Designing a minibinder against a cyanobacterial Tn5 transposase dimerisation domain-containing protein

Target sequence: MHLTYCARLHPEQSCEIALLPAQWQLLRRKFEPRNRSKQPPTLHQAVGWIARLGGFLARKNDGEPGLKTIWRGIGVLHHLLDGSQLAPKT

Starting binder, 68 residues: PPPPPAEEREFETFGRYFGLPPPEELSPEERALVRRLLAMSRSDASDAEFDAVYLRLMEARARRAAAA

The two are predicted to dock like this:
């Protein structure tokens, strides 16, 4: 199941068809830190957060983030997942 | 045990999010296109250049599906 195609066709579907729990939980922790819901975000919401990691500006009057931007955001997400497991460095 | 190659991990990650089968099920042409996309993601390639290569990948996959 692929993230970009499914997000376009089924924006309201659970993001768990394309994302692991650790991934969307990290995204929620970063972008909605006060939301304690255990319900996974939708594909549209998750792709939007990933695109923001990749540099997509939500203020623009545009439709969908580009594929390169989404892929860059996926790279940032993976980096953040590695960092979330690190011990503090102080 | 031998660590997975970094390139193969990127192939698997890309395929998972962009709707590709496991790398061993991709044709040589499809793998070359994925490798190109991954290289473009690390370069100054424009969004339009990236999208064009992605479109070629989808066209190659559609041709194989139609021939099956």
């Amino acid at each position: 199941m692929h993230l970009t195609y499914c997000a376009r066709l089924h924006p309201e579907q659970s993001c768990e068809i394309a994302l692991l729990p650790a991934q969307w939980q990290l995204l929620r922790r970063k972008f909605e830190p006060r939301n304690r819901s255990k319900q996974p975000p939708t594909l549209h919401q998750a792709v939007g957060w990933i695109a923001r990691l990749g540099g997509f500006l939500a203020r623009k009057n545009d439709g969908e983030p580009g594929l390169k931007t989404i892929w860059r955001g996926i790279g940032v997400l993976h980096h953040l997942l590695d960092g979330s497991q690190l011990a503090p460095k102080t | 045990p031998p660590p997975p190659p970094a390139e193969e991990r990127e192939f698997e990650t890309f395929g998972r999010y962009f709707g590709l089968p496991p790398p061993e099920e991709l044709s040589p042409e499809e793998r070359a296109l994925v490798r190109r996309l991954l290289a473009m993601s690390r370069s100054d390639a424009s969004d339009a250049e990236f999208d064009a290569v992605y479109l070629r990948l989808m066209e190659a996959r559609a041709r194989r599906a139609a021939a099956a």

The site centres on the target's helical residues Leu67, Lys68, Trp71, Ile74 and His78, with Leu3, Leu19 and Gln23 alongside. The binder's first helix supplies Thr13, Phe14, Tyr17 and Phe18, its second Leu38 and Ser41, and its third Phe50 and Tyr54. The backbone of its loop residues Ser43 and Ala45 hydrogen bonds to the target's Lys68.

All structures and binding effects here are computed, not measured. Each variant is compared with the baseline, the best design up to that point.

1. What does F14I do in the first helix? Predicted affinity increases greatly. Phe14 touched only the target's Trp71, whereas Ile14 also meets Ile74 and Gly75. A compact, branched side chain probably fits closer to the target helix, where glycine leaves room. The binder's Glu10 also reaches the target's His79, and its Thr13 hydrogen bonds to His78. This variant becomes the baseline.

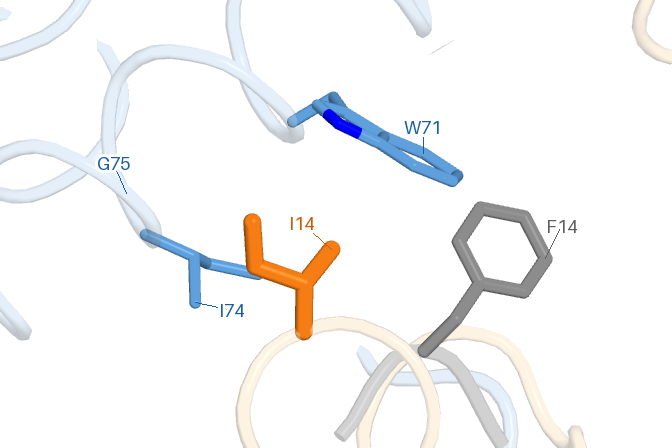
F14I, with the old side chain in gray, the new one in orange and the target's Trp71, Ile74 and Gly75 in blue. Only one of the repeated predictions is pictured each time, with dashes for its possible hydrogen bonds; a bond that most other predictions lack is treated as absent in the text.

2. How does E10H+T13L+Y17S fare along the same helix? It ranks far worse. Positions 10 and 13 still touch the target's His79 and His78, respectively, but lose their hydrogen bonds. Tyr17 lay against the target's Leu3, Ala18, Leu19 and Ile74 and bonded to Gln23; little Ser17 keeps only Ile74. Lost polar contacts and lost hydrophobic cover could both contribute.

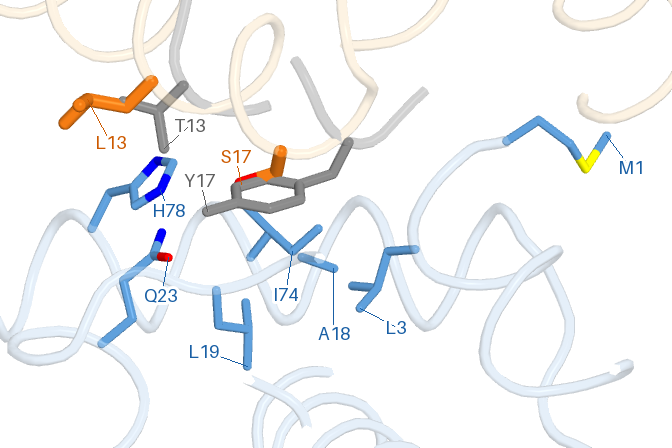
Y17S and T13L near the target's Leu3, Ala18, Leu19, Gln23, Ile74 and His78.

3. Does L55A, in the third helix, matter? The ranking is essentially unchanged. Neither leucine nor alanine here makes a lasting contact with the target, which may explain the indifference. The baseline keeps Leu55.

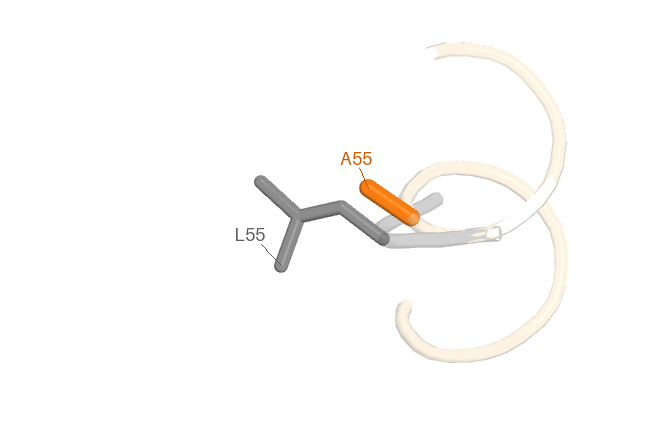
L55A, with no target residue near enough to show.

4. What follows from T13I+I14L+L37W? Predicted affinity decreases sharply. Ile13 trades threonine's hydrogen bond with the target's His78 for contact with Trp71 and Ile74. Leu14 retains only Trp71, which position 37 touches before and after. The binder's Glu10 also loses both target histidines, so the added hydrophobic surface seems a poor exchange, though no single replacement can be blamed.

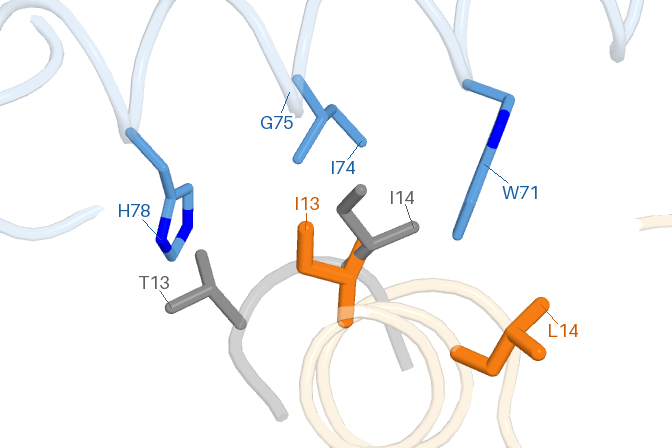
T13I and I14L beside the target's Trp71, Ile74, Gly75 and His78.

5. Where does Y17W+V34I+R42V rank? It ranks worse. Trp17 reaches further, to the target's Val47 and Ile50, and hydrogen bonds to Thr4 instead of Ala18 and Gln23. Position 34 stays against the target's Trp71, and position 42 remains marginal. Meanwhile, the binder's Glu10 and Thr13 lose their bonds to His79 and His78, perhaps outweighing the larger ring's reach.

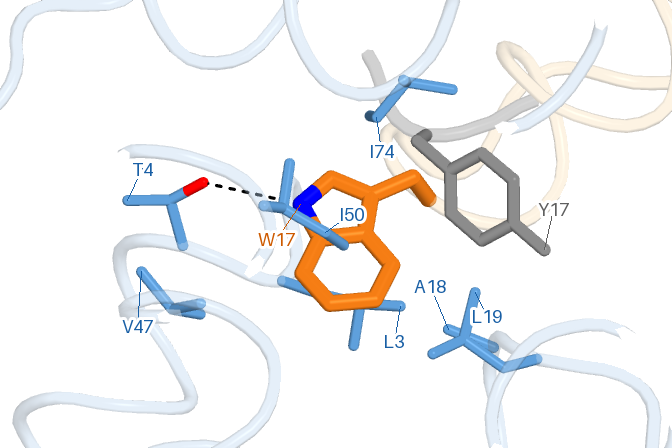
Y17W among the target's Leu3, Thr4, Ala18, Leu19, Val47, Ile50 and Ile74.

6. What is the effect of M40R+F50I+Y54H? It is computed to be highly unfavorable, and the binder can no longer be placed reliably. Met40 only grazed the target's Lys68, but Phe50 and Tyr54 both covered Leu67 and Trp71, with Phe50 also against Lys68. Losing these broad aromatic rings is a plausible cause, although there are no dependable new contacts to examine.

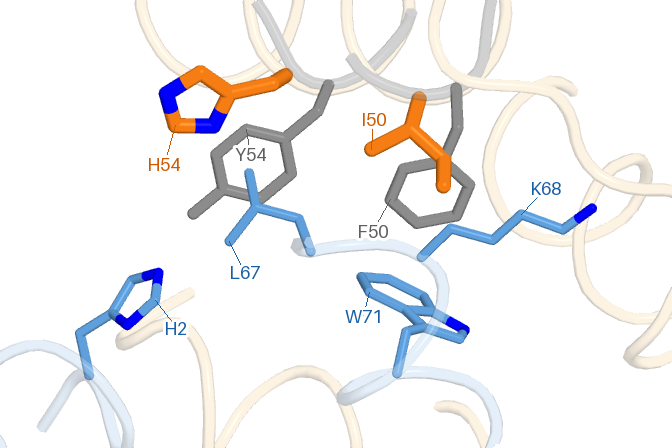
F50I and Y54H, overlaid on the baseline's pose, with the target's His2, Leu67, Lys68 and Trp71.

7. How does the second helix respond to V34F? Predicted affinity decreases. Valine and phenylalanine both touch the target's Trp71, so the ring finds no new partner. The binder's Glu10 loses the target's His79 and its Ile14 loses Gly75, suggesting that the extra bulk nudges the first helix out of place.

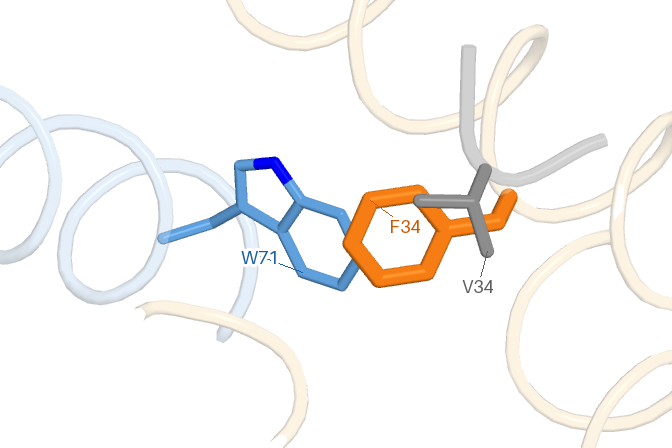
V34F next to the target's Trp71.

8. What about A6L, near the start of the first helix? This variant ranks worse. Ala6 merely brushed the target's His78, while Leu6 rests against His79. However, the binder's Thr13 loses its hydrogen bond to His78, which may be worth more than a nonpolar contact at this polar edge.

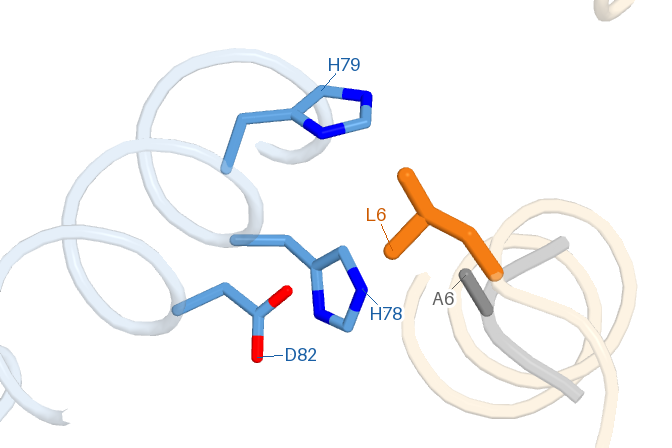
A6L near the target's His78, His79 and Asp82.

9. What happens with A45R+D47S, around the loop before the third helix? The pair is computed to be unfavorable. Position 45 keeps its backbone bond to the target's Lys68, and position 47 hardly meets that lysine either way. The added positive charge may suit a lysine neighbor poorly. The binder's Glu10 also loses the target's His78 and His79, a distant effect that the local contacts do not explain.

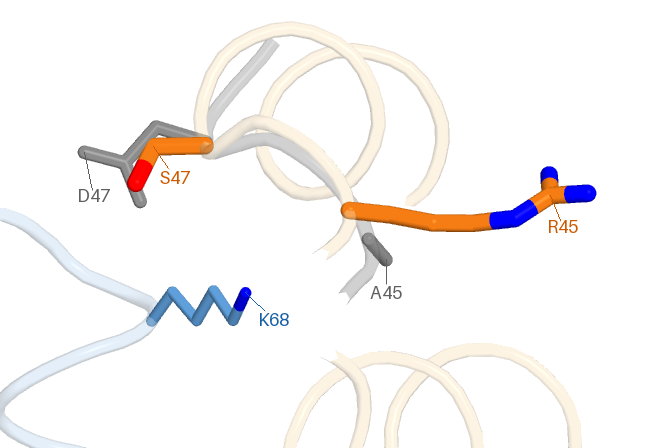
A45R and D47S beside the target's Lys68.

10. What does F50V do on its own? Predicted affinity decreases steeply, and the modelled placement becomes unreliable. Phe50 spanned the target's Leu67, Lys68 and Trp71, a surface valine is probably too short to cover. With variant 6, this suggests that being hydrophobic is not enough here: size or ring shape matters too.

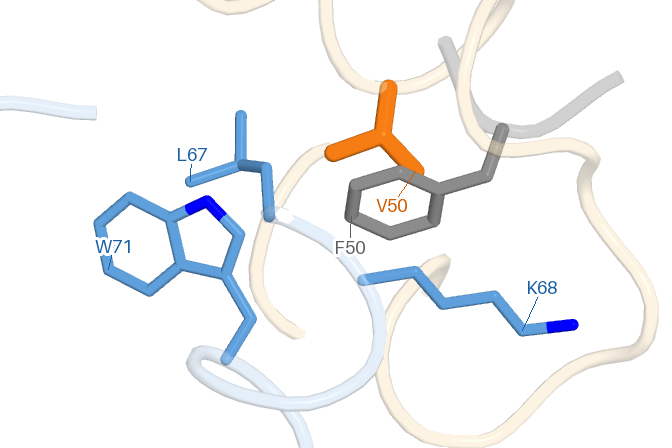
F50V with the target's Leu67, Lys68 and Trp71.

11. How does P1S+Y17L compare? It ranks better. Position 1 stays clear of the target. Leu17 gives up tyrosine's hydrogen bonds to the target's Ala18 and Gln23 and its packing against Leu3, but keeps the backbone bond to Leu3 and contact with Ala18, Leu19 and Ile74. A medium hydrophobic side chain may suit this patch better than serine or a large ring, though Y17L is not tested alone. Both replacements join the baseline.

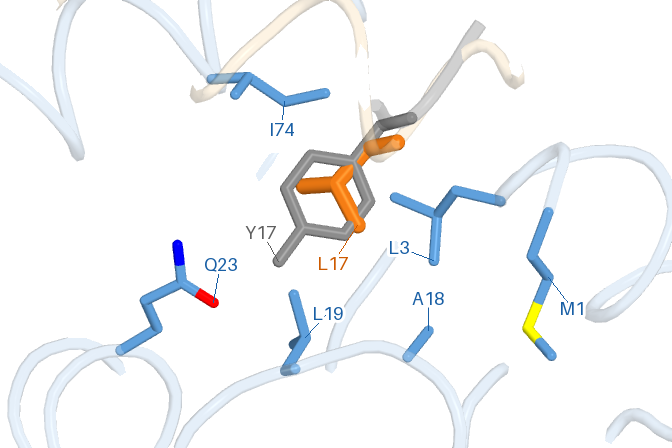
Y17L among the target's Leu3, Ala18, Leu19, Gln23 and Ile74.

12. What comes of E10D+F11L+I14L? Predicted affinity holds about level, although the binder shifts. Asp10 bonds to the target's His78 instead of His79 and touches Ile74, Leu14 loses Gly75, and position 11 remains out of steady contact. The binder's Leu17 loses its backbone bond to the target's Leu3, while its Thr13 gains a bond to Gln23. Gains and losses may cancel, and the baseline stands.

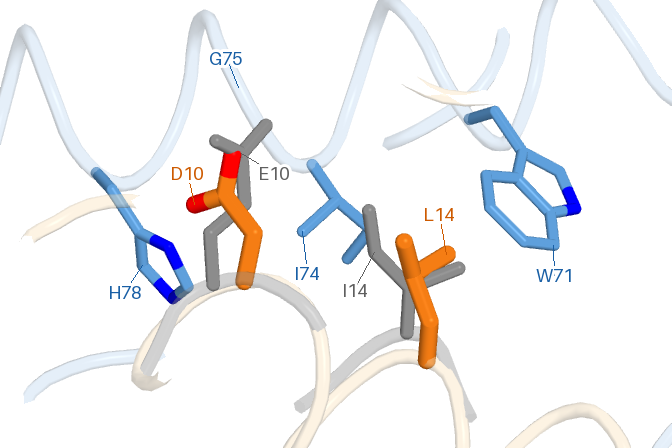
E10D and I14L, with the baseline overlaid on the new pose, near the target's Trp71, Ile74, Gly75 and His78.

13. Does E25D+L38M change the picture? Predicted affinity decreases. Loop position 25 makes no lasting target contact, and Met38 touches the target's Trp71 as leucine did. The binder's Thr13 no longer lies against the target's His78, nor its Ile14 against Gly75, but the contacts at the replaced positions do not explain why.

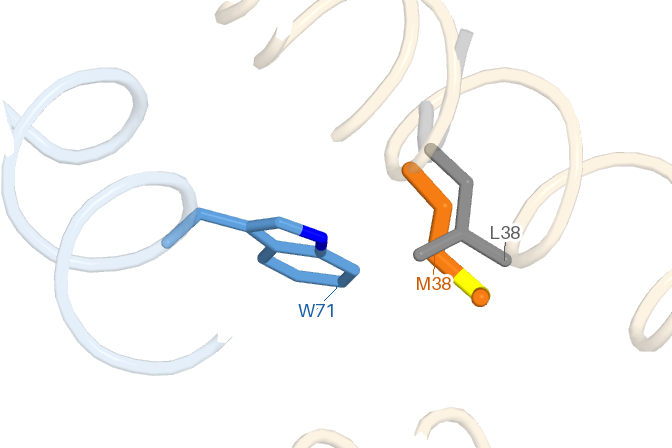
L38M against the target's Trp71.

14. What does E10H do by itself? The replacement is computed to be unfavorable. Glu10 touched the target's His78 and His79 and hydrogen bonded to the latter; His10 only touches His78. The binder's Ile14 also loses the target's Gly75, and its Leu17 the backbone bond to Leu3. An acidic group seems a better partner for these histidines, consistent with aspartate being tolerated in variant 12.

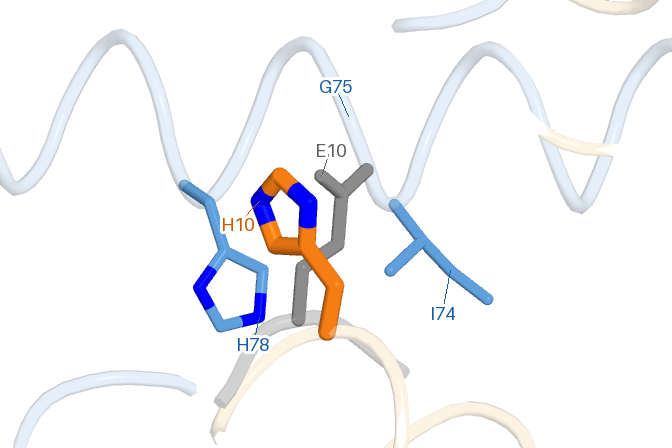
E10H, with the baseline overlaid on the new pose, beside the target's Ile74, Gly75 and His78.

15. How is E10T+S41F+S43E received? It ranks far worse, and the binder shifts. Thr10 meets the target's Trp71 and Ile74 rather than the histidines. Phe41 keeps Trp71 but loses serine's contact and backbone bond with Arg72, while Glu43 loses the backbone bond to Lys68. Several polar anchors disappear together, so their individual costs cannot be separated.

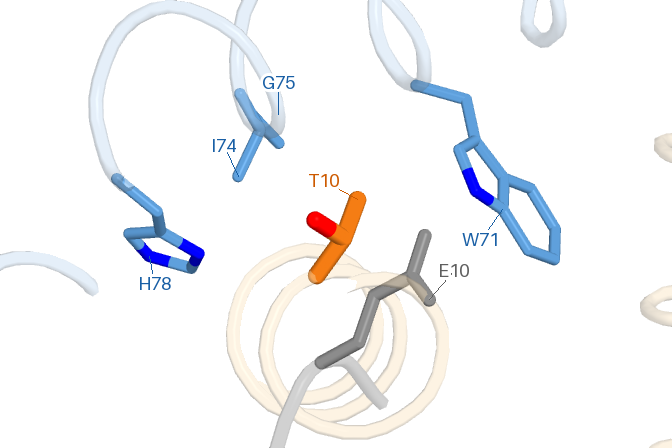
E10T, with the baseline overlaid on the new pose, near the target's Trp71, Ile74, Gly75 and His78.

16. Where does T13M+R16Y+A45Y lead? Predicted affinity decreases greatly, with the binder in a different pose. Met13 leaves the target's His78 for Ala18, Leu19 and Val47. Tyr16 exchanges arginine's bond to the target's Ala18 backbone for contact with Leu9, Pro11, Leu43 and Val47. Tyr45 moves from the target's Lys68 to Trp71 and Arg72. These new contacts apparently cannot make up for the original arrangement.

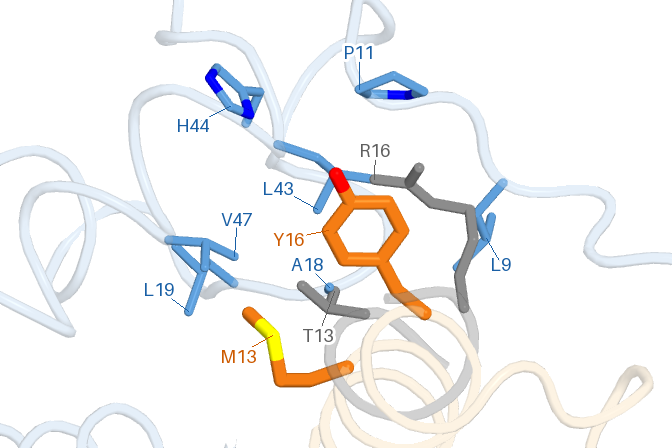
R16Y and T13M, with the baseline overlaid on the new pose, among the target's Leu9, Pro11, Ala18, Leu19, Leu43 and Val47.

17. What of R31L+M58L+R61I, in the second and third helices? The combination is computed to be favorable. None of these positions holds a lasting target contact before or after, so the contacts do not explain the gain. An effect on the binder's own packing or charge is possible. All three replacements enter the baseline.

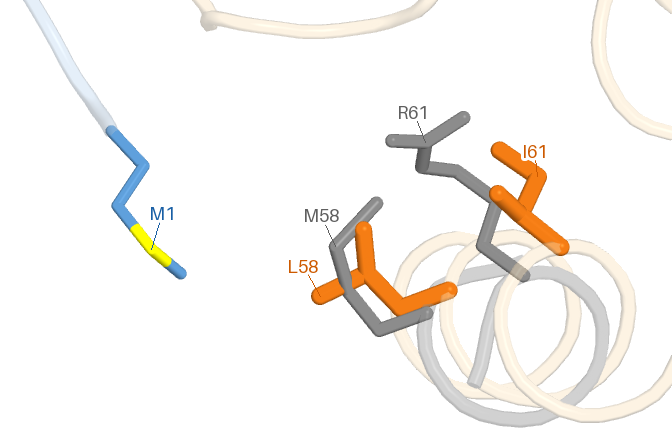
M58L and R61I with the target's Met1.

18. How does I14L fare alone? It ranks worse. Leu14 keeps the target's Trp71 and Ile74 but loses Gly75, as in every variant with leucine here. The binder's Glu10 also loses the target's His79, and its Thr13 no longer lies against His78. Since leucine and isoleucine are isomers, the position of the branch probably determines the fit.

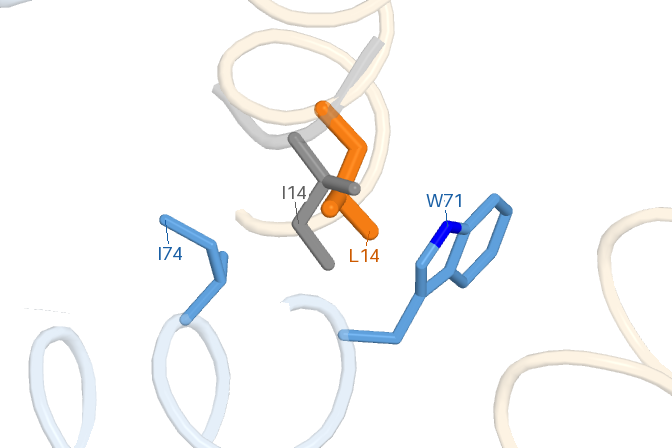
I14L, with the baseline overlaid on the new pose, beside the target's Trp71 and Ile74.

19. And L38M alone? Predicted affinity is about the same, so Leu38 stays. Methionine, similarly sized and nonpolar, still touches the target's Trp71. The binder's Leu17 gains contact with the target's Leu3, and its Leu20 with Trp71, to no clear benefit. Because the baseline has changed since variant 13, that earlier decrease cannot simply be assigned to E25D.

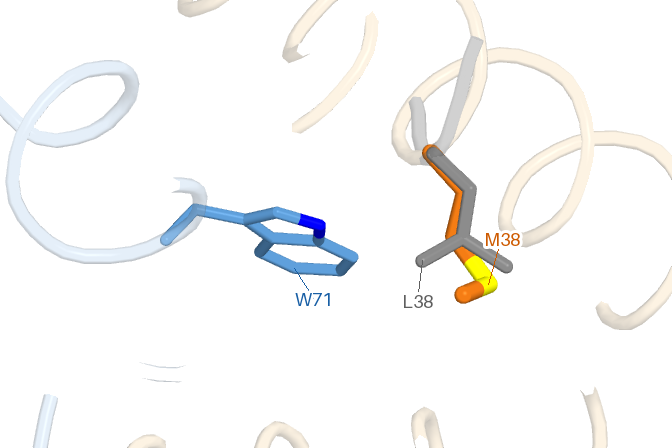
L38M beside the target's Trp71.

The best design overall is variant 17, which carries P1S+F14I+Y17L+R31L+M58L+R61I. It ranks far better than the starting binder, and its interface is predicted with confidence.

Final sequence: SPPPPAEEREFETIGRLFGLPPPEELSPEELALVRRLLAMSRSDASDAEFDAVYLRLLEAIARRAAAA

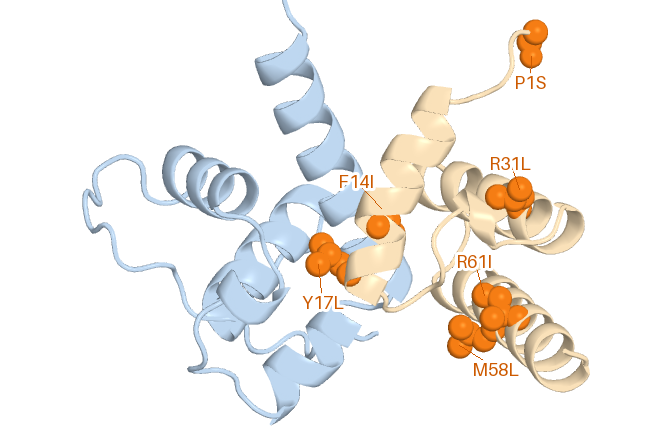
The final complex, with the target in pale blue, the binder in pale orange and side chains that differ from the start as orange spheres.

What does this target want from a binder? The predictions favor a close hydrophobic fit around its Trp71, supplied by the binder's Phe11, Ile14, Phe18, Leu37, Leu38, Phe50 and Tyr54. The clearest preferences are isoleucine at binder position 14, reaching the target's Ile74 and Gly75, and phenylalanine at 50, covering Leu67, Lys68 and Trp71. Less certainly, they favor leucine at 17 against the target's Ala18, Leu19 and Ile74.

At the edges, the predictions favor polar partners: an acidic side chain at binder position 10 and threonine at 13 for the target's His78 and His79. They also favor keeping the binder's small Ser41, Ser43 and Ala45, whose backbone bonds hold the target's Arg72 and Lys68, although these were replaced only in combinations. They argue against shrinking binder position 50, adding bulk at 6 or 34, and trading the hydrogen bonds to the target's histidines for more nonpolar contact.